TrbM is a protein from Gammaproteobacteria, and the sequence used here may be a single domain of it. The site addressed by this nanobody (VHH) combines a hydrophobic helical face, a glycine-rich loop and a nearby stretch of exposed backbone.

Target sequence: MKKTLLSTAFLCITASVSVPAQADNACKVVICLFGKMTGTSGGAGCHSAEKQFFSLNAFKKREHFNPAKTFALRQAFLGECIEADPATVSQVLSQFGRIRG

Starting nanobody: QVQLVESGGGLVQAGDSLRLSCAASGRSISTDNMGWFRQALGKEREFVAVIIARGGRTYYTDSVKGRFTISRDNAKNTVYLQMNSLKPEDTAVYYCARLNLFKSPGYDPGDELVYWGQGTQVTVSS

Here is the predicted structure of the unmutated complex.
């Protein structure tokens, strides 16, 4: 009855933990950076979302900032918002994707 | 193009509720992404709530989550913001907006990123 231990489904329950919370964070970041890009501040409610995005920084060897890898990290993060329009995400990344946070 | 007219603002006391309406004309907004933004005196405009056409998912700024609800009625071509448990810090001009930041049918590359309404004043006294 070793299959019964696997069928305890606690792994399935933990695996069923929805990714929507993580996707919701990415979509909120898209909303907030869209506001920043258009000159419409997101206010205090966007501070943590902006901080999360700009905290994604990549470095070359020995602490040299790497804009290309930083862009890739931020692109992957925003890509978790599957509802976001690709052209909008591209515009946000072109403006903010390579900036050292 | 789309014309957005907000209504339902006014002077209320802390703890009260208000329902804002955003009536759209010139085009159907049933497949549009819509939002509410607000601007308090001396502050920058801030995001309040967004409703995405696909799936009807909603997003809220942290200070209003649990108190405000965005919804839409496609038959009336209208978006609503139900504001409960109002606080003096909710005092602002509230703007309805059509947002071009999420996927929607009929993407138009020449469209502006945001189409703004005229705004409606909400004042919450203590």
């Amino acid at each position: 009855m070793k299959k019964t231990l696997l069928s305890t489904a606690f792994l399935c329950i933990t695996a069923s933990v929805s990714v929507p919370a993580q996707a919701d964070n990415a979509c909120k970041v898209v909303i907030c950076l869209f506001g920043k890009m258009t000159g419409t501040s997101g206010g205090a409610g966007c501070h943590s979302a902006e901080k999360q995005f700009f905290s994604l920084n990549a470095f070359k060897k020995r602490e040299h900032f790497n804009p290309a890898k930083t862009f890739a990290l931020r692109q992957a993060f925003l890509g978790e918002c599957i509802e976001a329009d690709p052209a909008t995400v591209s515009q946000v990344l072109s403006q903010f994707g390579r900036i050292r946070g | 193009q789309v014309q957005l007219v907000e209504s339902g603002g006014g002077l209320v006391q802390a703890g009260d509720s208000l329902r804002l309406s955003c009536a759209a004309s010139g085009r159907s907004i049933s497949t549009d992404n819509m939002g509410w933004f607000r601007q308090a005196l001396g502050k920058e405009r801030e995001f309040v709530a967004v409703i995405i056409a696909r799936g009807g998912r909603t997003y809220y700024t942290d200070s209003v989550k649990g108190r405000f609800t965005i919804s839409r009625d496609n038959a009336k071509n209208t978006v609503y913001l139900q504001m409960n448990s109002l606080k003096p810090e909710d005092t602002a001009v509230y703007y309805c907006a059509r947002l071009n930041l999420f996927k929607s049918p009929g993407y138009d590359p020449g469209d502006e990123l945001v189409y703004w309404g005229q705004g409606t004043q909400v004042t919450v006294s203590s």

At the start, binder F47, V50 and Y59 gather around target I31 on the helix. Binder residues 101 to 103, in the CDR3 loop, run alongside target residues 82 to 85, while the nanobody framework meets the loop around target T40. All structures and outcomes here are computed, and none has been confirmed by experiment.

## Variant 1: Y59V

Y59V, in CDR2, is predicted to improve binding. The tyrosine lies against target C27 and I31, whereas valine touches K28 and I31. Nearby, binder F47 now reaches target K28 and binder R57 forms a salt bridge with target D24, although binder E44 stops packing against target S41. The smaller side chain may let its neighbours settle closer to the helix. This becomes the best design so far.

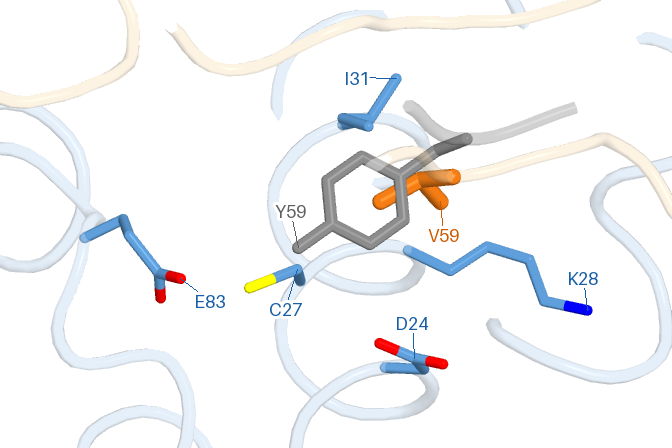
Y59V near target D24, C27, K28 and I31, with the old side chain in gray, the new one in orange and target residues in blue. Each close-up shows one of several predicted models, with close polar atoms joined by dashes; only those that persist from model to model count as bonds in the text.

## Variant 2: V50L

V50L, also in CDR2, is predicted to weaken binding greatly. Either side chain touches target I31, but with leucine, binder F47 loses target C32 and C46, and binder R57 no longer rests against target E83. Binder F102 does gain target V30. The longer side chain probably crowds a space that valine already fills, and V50 stays.

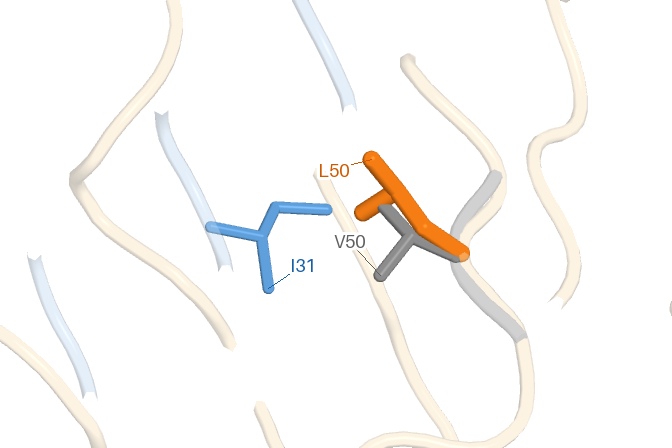
V50L beside target I31.

## Variant 3: I52R/L101W

With I52R/L101W, the modelled interaction gets much weaker. In CDR2, arginine keeps the isoleucine's contact with target E83 and adds a salt bridge, while binder R57 loses its packing there. In CDR3, leucine's side-chain contacts with target F34 and T88 give way to a tryptophan spread over I31, F34, G35 and T40. Competing arginines or an oversized ring could be responsible, so added contacts need not mean a better fit. Neither mutation is kept.

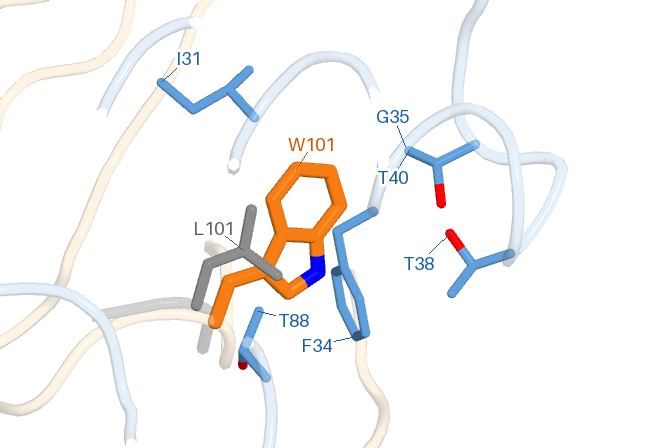
L101W among target I31, F34, G35, T40 and T88.

## Variant 4: V59Y/L101F

V59Y/L101F is expected to hurt considerably. The restored tyrosine trades target K28 for D24 and C27, and binder F47 loses K28 too. Phenylalanine at 101 adds target I31 but lacks the leucine's backbone hydrogen bond to T88. Reversing variant 1 likely explains some of the loss, leaving the phenylalanine's share uncertain. Both mutations are dropped.

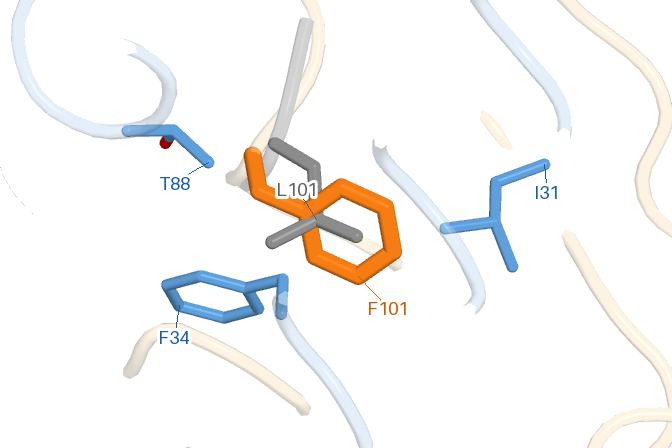
L101F with target I31, F34 and T88.

## Variant 5: I52T/V59Y/L101I/K103P

I52T/V59Y/L101I/K103P is predicted to impair binding severely. The nanobody cannot be placed reliably, so its new contacts are unknown. Beforehand, binder K103 pairs its backbone with that of target E83. Proline has no amide hydrogen and restricts the backbone, so it could disrupt this pairing, but the other mutations also alter interface residues. None is carried forward.

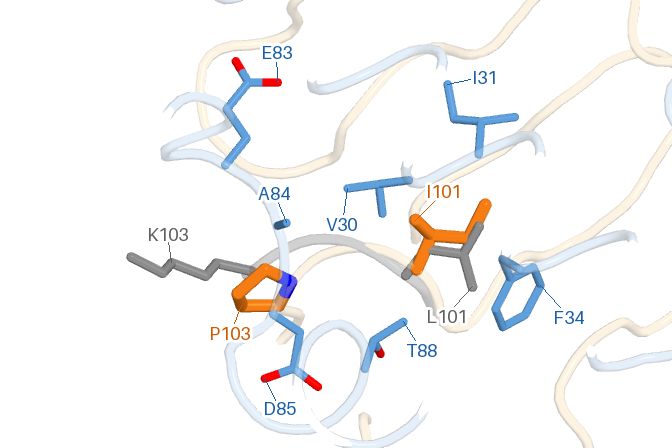
L101I and K103P near target F34, E83, D85 and T88.

## Variant 6: L101T/F102S

The CDR3 variant L101T/F102S is predicted to bind far more weakly, and it yields no dependable binding arrangement. In the best design so far, binder L101 covers target F34 and T88, and binder F102 nestles among target I31, C81, E83 and A84. Small polar replacements would plausibly leave this surface poorly covered. The pair is discarded.

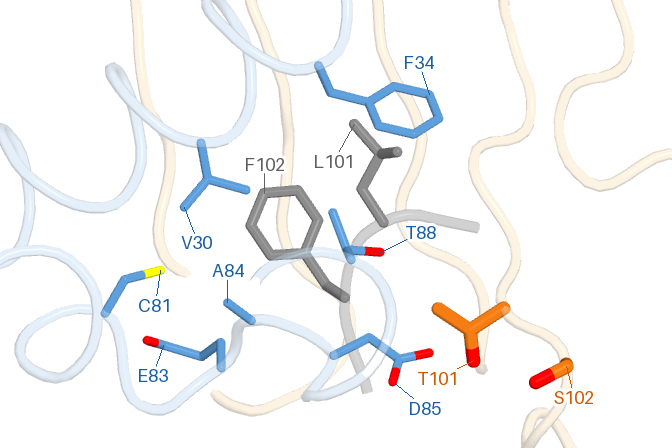
L101T/F102S laid onto the earlier design's pose, near target F34, C81, E83, A84 and T88.

## Variant 7: K103W

K103W is expected to hurt. This CDR3 lysine hydrogen-bonds to the backbone of target I82 and lies along E83, A84 and P86. Tryptophan retains only the backbone pairing with E83, and binder F47 also loses target C46. A slender, flexible side chain seems to follow this stretch better than a broad ring, and K103 remains.

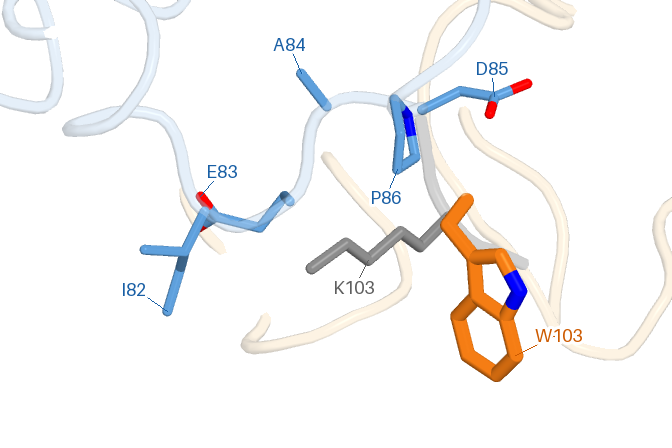
K103W alongside target I82 through P86.

## Variant 8: T58P

T58P, in CDR2, is predicted to weaken binding sharply. Threonine and proline both merely graze target D24, so the contacts do not explain the result. Proline may distort the strand that carries binder R57 and V59. The threonine is retained.

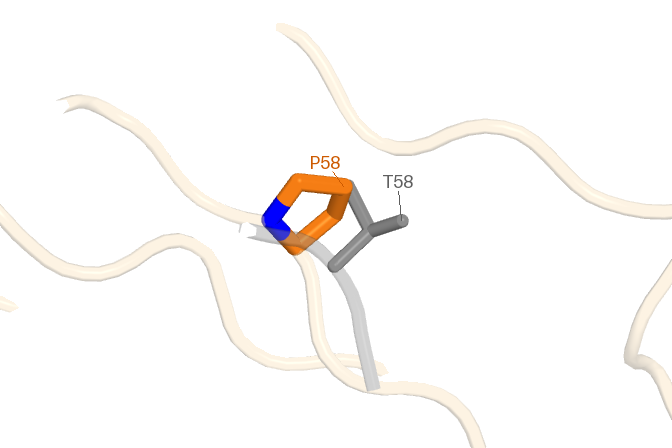
T58P, with no target residue close enough to be drawn.

## Variant 9: E112P/L113S

With E112P/L113S in CDR3, the modelled interaction gets stronger. Position 112 has no lasting target contact before or after, and serine at 113 touches target F34 as leucine does. The contacts offer no clear cause, though proline may steady the loop in a useful shape. Both mutations enter the best design so far.

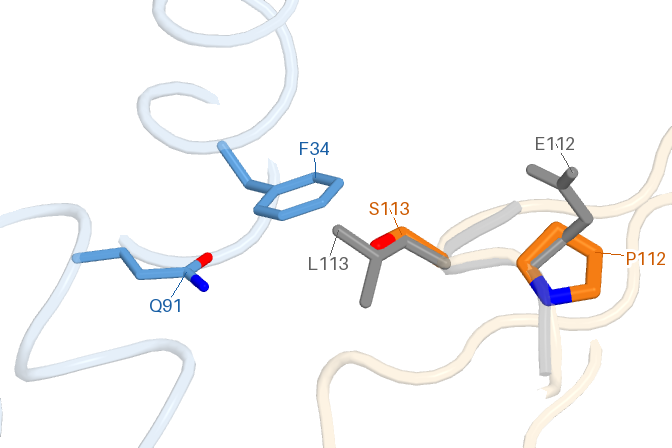
E112P/L113S near target F34 and Q91.

## Variant 10: F102E

F102E is predicted to impair binding greatly. The phenylalanine spans target C27 and I31 on the helix and C81, E83 and A84 opposite, while the glutamate variant has no reliable placement. Burying a charge here, close to the acidic target E83 and D85, is probably costly, as is losing the ring. F102 stays.

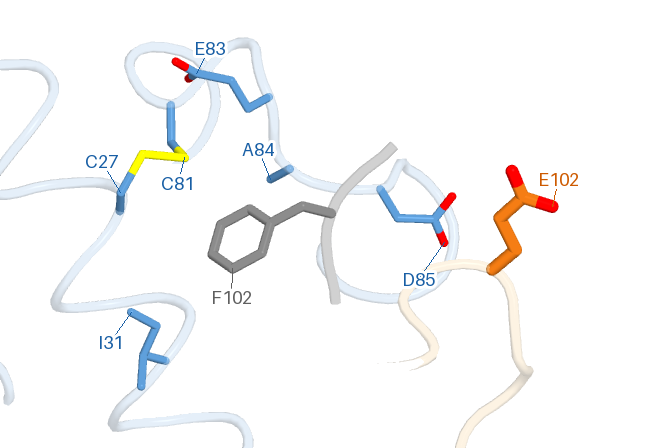
F102E laid onto the earlier design's pose, among target C27, I31, C81, E83 and D85.

## Variant 11: R57A/L101I

R57A/L101I is predicted to bind more weakly. In CDR2, the arginine's salt bridges to target D24 and E83 vanish, and alanine only brushes A21 and A23. Isoleucine at 101 preserves the leucine's contacts and adds a backbone hydrogen bond to target T88. Framework contacts with target G43 and G45 are lost as well. The missing salt bridges look the likelier cause, and the pair is set aside.

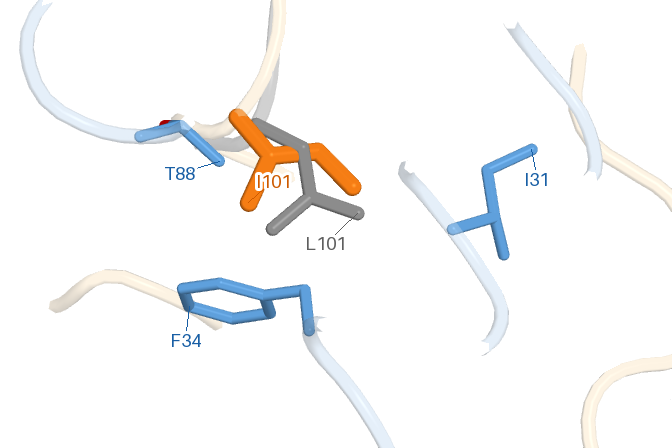
L101I against target I31, F34 and T88.

## Variant 12: R57A

R57A alone is expected to hurt badly. Its salt bridges to target D24 and E83 again disappear, as does the hydrogen bond from binder E46 to the backbone of target G45. Binder K65 picks up a salt bridge with D24, apparently too little to compensate. In this background the arginine seems valuable for linking acidic residues across the site, and it is kept.

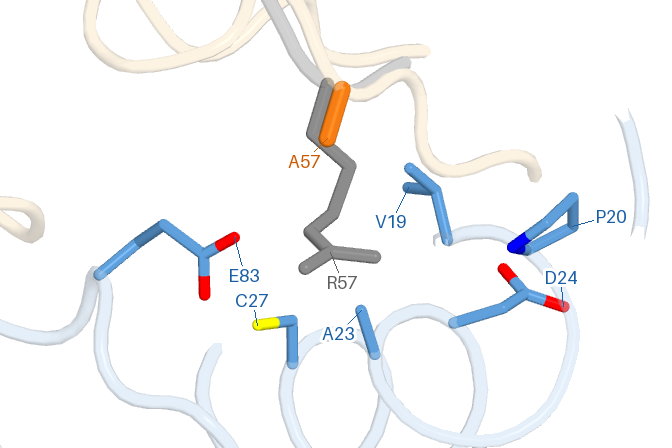
R57A near target A23, D24, C27 and E83.

## Variant 13: R54G/L101T/K103H/S113W

With R54G/L101T/K103H/S113W, the modelled interaction gets far weaker. Glycine at 54 gives up a marginal contact with target E83, and threonine at 101 loses target I31. Histidine at 103 hydrogen-bonds to the target backbone at A84 instead of I82. Tryptophan at 113 extends beyond target F34 to G35, T38 and T40, while the framework loses packing against target G43 and C46. Reduced hydrophobic cover and added bulk could both contribute. All four mutations are dropped.

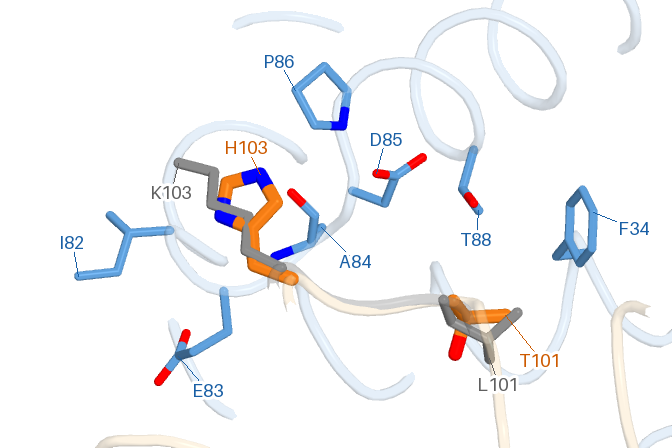
K103H and L101T with target F34, I82, E83, A84 and T88.

## Variant 14: L101I

L101I by itself leaves predicted binding about the same. Both isomers touch target I31, F34 and T88 and pair with the backbone of D85, and isoleucine adds a backbone hydrogen bond to T88. Their similar size and hydrophobicity probably make them interchangeable, which also points to R57A as the liability in variant 11. The best design so far is unchanged.

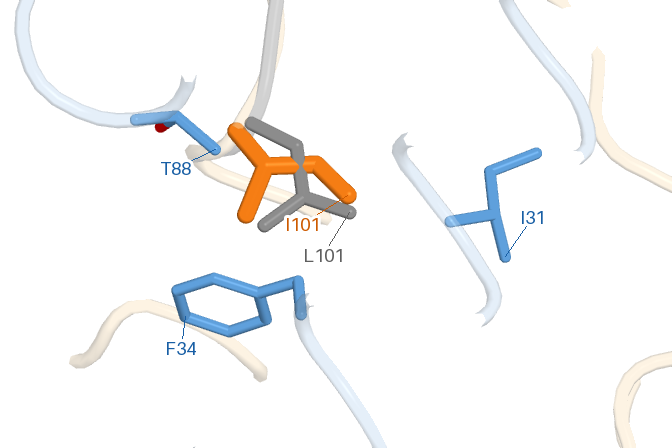
L101I beside target I31, F34 and T88.

## Variant 15: R57A/V59I/L101I/D111P

R57A/V59I/L101I/D111P is predicted to strengthen binding. Alanine again forfeits the arginine's salt bridges, isoleucine at 59 keeps the valine's contacts with target K28 and I31, and position 101 behaves as in variant 14. Neither residue at 111 holds the target steadily, but neighbouring binder P112 now meets target F34 and A87. The framework gains a hydrogen bond to target T40 and loses contacts with K28, G45 and S48.

Since R57A alone is predicted to hurt and L101I alone is neutral, a fuller fit at 59 or a stiffer CDR3 may supply the gain, though neither is tested separately. A mutation that is costly alone can thus belong to a favourable combination. All four are carried forward.

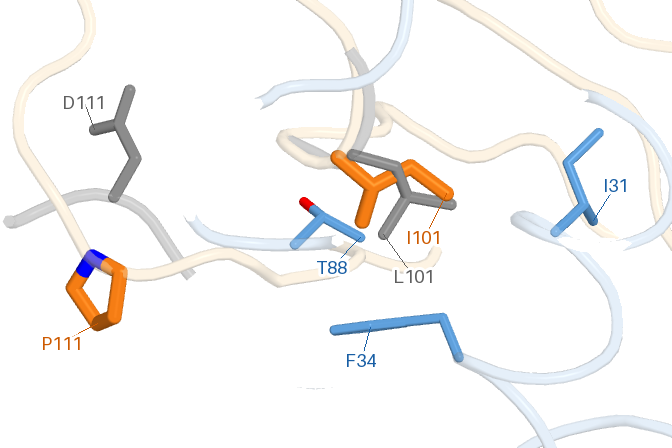
L101I and D111P with target I31, F34 and T88.

## Variant 16: S104R/D108S

S104R/D108S is expected to help. Neither CDR3 position contacts the target consistently, before or after. Around them, binder L99 gains target F34, binder P109 meets target P86, and binder G110 makes a backbone hydrogen bond to target D85, while binder P112 leaves target A87. The loop may be reshaped, and its more positive charge may suit this acidic stretch. Both mutations join the best design so far.

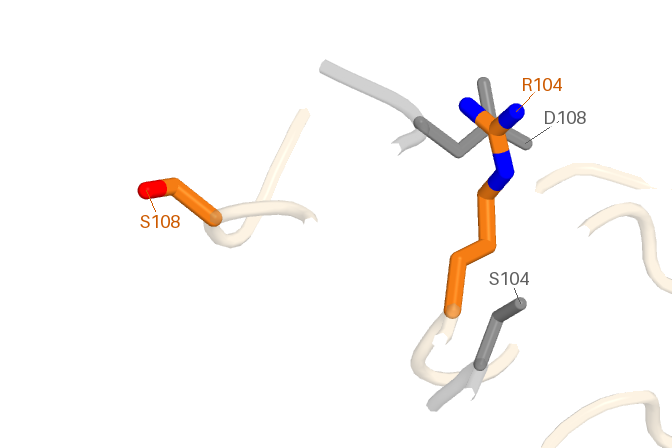
S104R/D108S, with no target residue near enough to be drawn.

## Variant 17: L99Y/P112A

L99Y/P112A, in CDR3, makes little difference to the modelled interaction. Tyrosine keeps the leucine's contact with target F34 and adds I31. Alanine also holds F34 but loses the proline's reach to target T88 and Q91. A gain and a loss may cancel, or both may be minor. L99 and P112 remain.

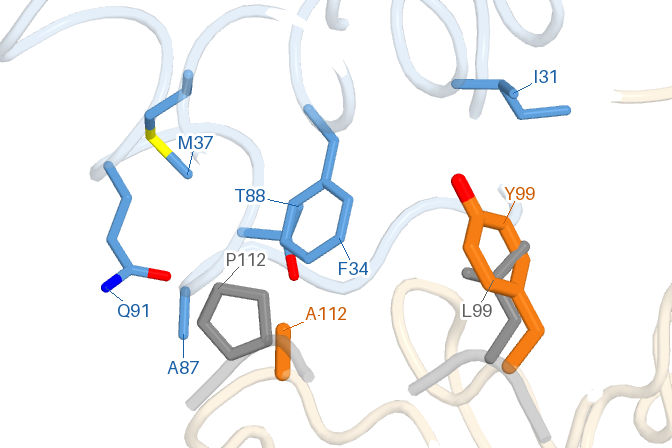
L99Y/P112A near target I31, F34, T88 and Q91.

## Variant 18: I59L/F102L

I59L/F102L is predicted to bind much more weakly. Leucine at 59 keeps target C27 but loses K28 and I31. Leucine at 102 keeps target E83 and A84 but loses C27, I31 and C81. Framework contacts with target T40 and G43 also disappear. Both positions withdraw from I31, suggesting that shape matters as well as hydrophobicity, although their shares cannot be separated. Neither mutation is kept.

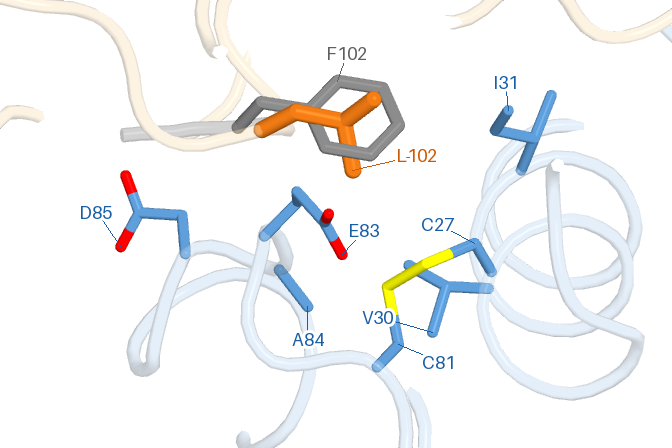
F102L among target C27, I31, C81, E83 and A84.

## The resulting design

The overall best is variant 16, which is predicted to bind far more tightly than the starting nanobody. It carries R57A/Y59I/L101I/S104R/D108S/D111P/E112P/L113S, and its interface is modelled with confidence.

Final sequence: QVQLVESGGGLVQAGDSLRLSCAASGRSISTDNMGWFRQALGKEREFVAVIIARGGATIYTDSVKGRFTISRDNAKNTVYLQMNSLKPEDTAVYYCARLNIFKRPGYSPGPPSVYWGQGTQVTVSS

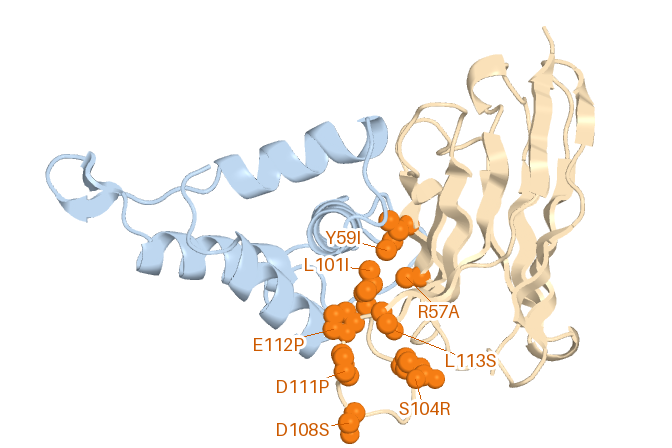
The final complex, with the target in pale blue, the binder in pale orange and side chains that differ from the start as orange spheres.

## What TrbM asks of a binder

The predictions favour a closely fitted hydrophobic cover over target I31 and F34. On the binder, that means phenylalanine at 102, leucine or isoleucine at 101, valine at 50 and a beta-branched valine or isoleucine at 59, supported by F47, L99, P112 and V114.

Polar contacts surround this core. Binder 101 and 103 pair with the backbones of target D85 and E83, with lysine preferred at 103. Framework residues 44 to 46 hydrogen-bond to the target's glycine-rich loop, and binder D62 and K65 form salt bridges with target K28 and D24, respectively. In CDR3, the favoured combinations remove acidic residues and place prolines at 111 and 112, perhaps acting through loop shape and charge.

The predictions argue against glutamate at binder position 102, leucine at 50, tryptophan at 103 and proline at 58. Aromatic or polar residues at 101, smaller ones at 102 and proline at 103 also appear unfavourable, although they are tested only alongside other mutations. Binder R57 is best kept unless its removal comes with changes like those of variant 15.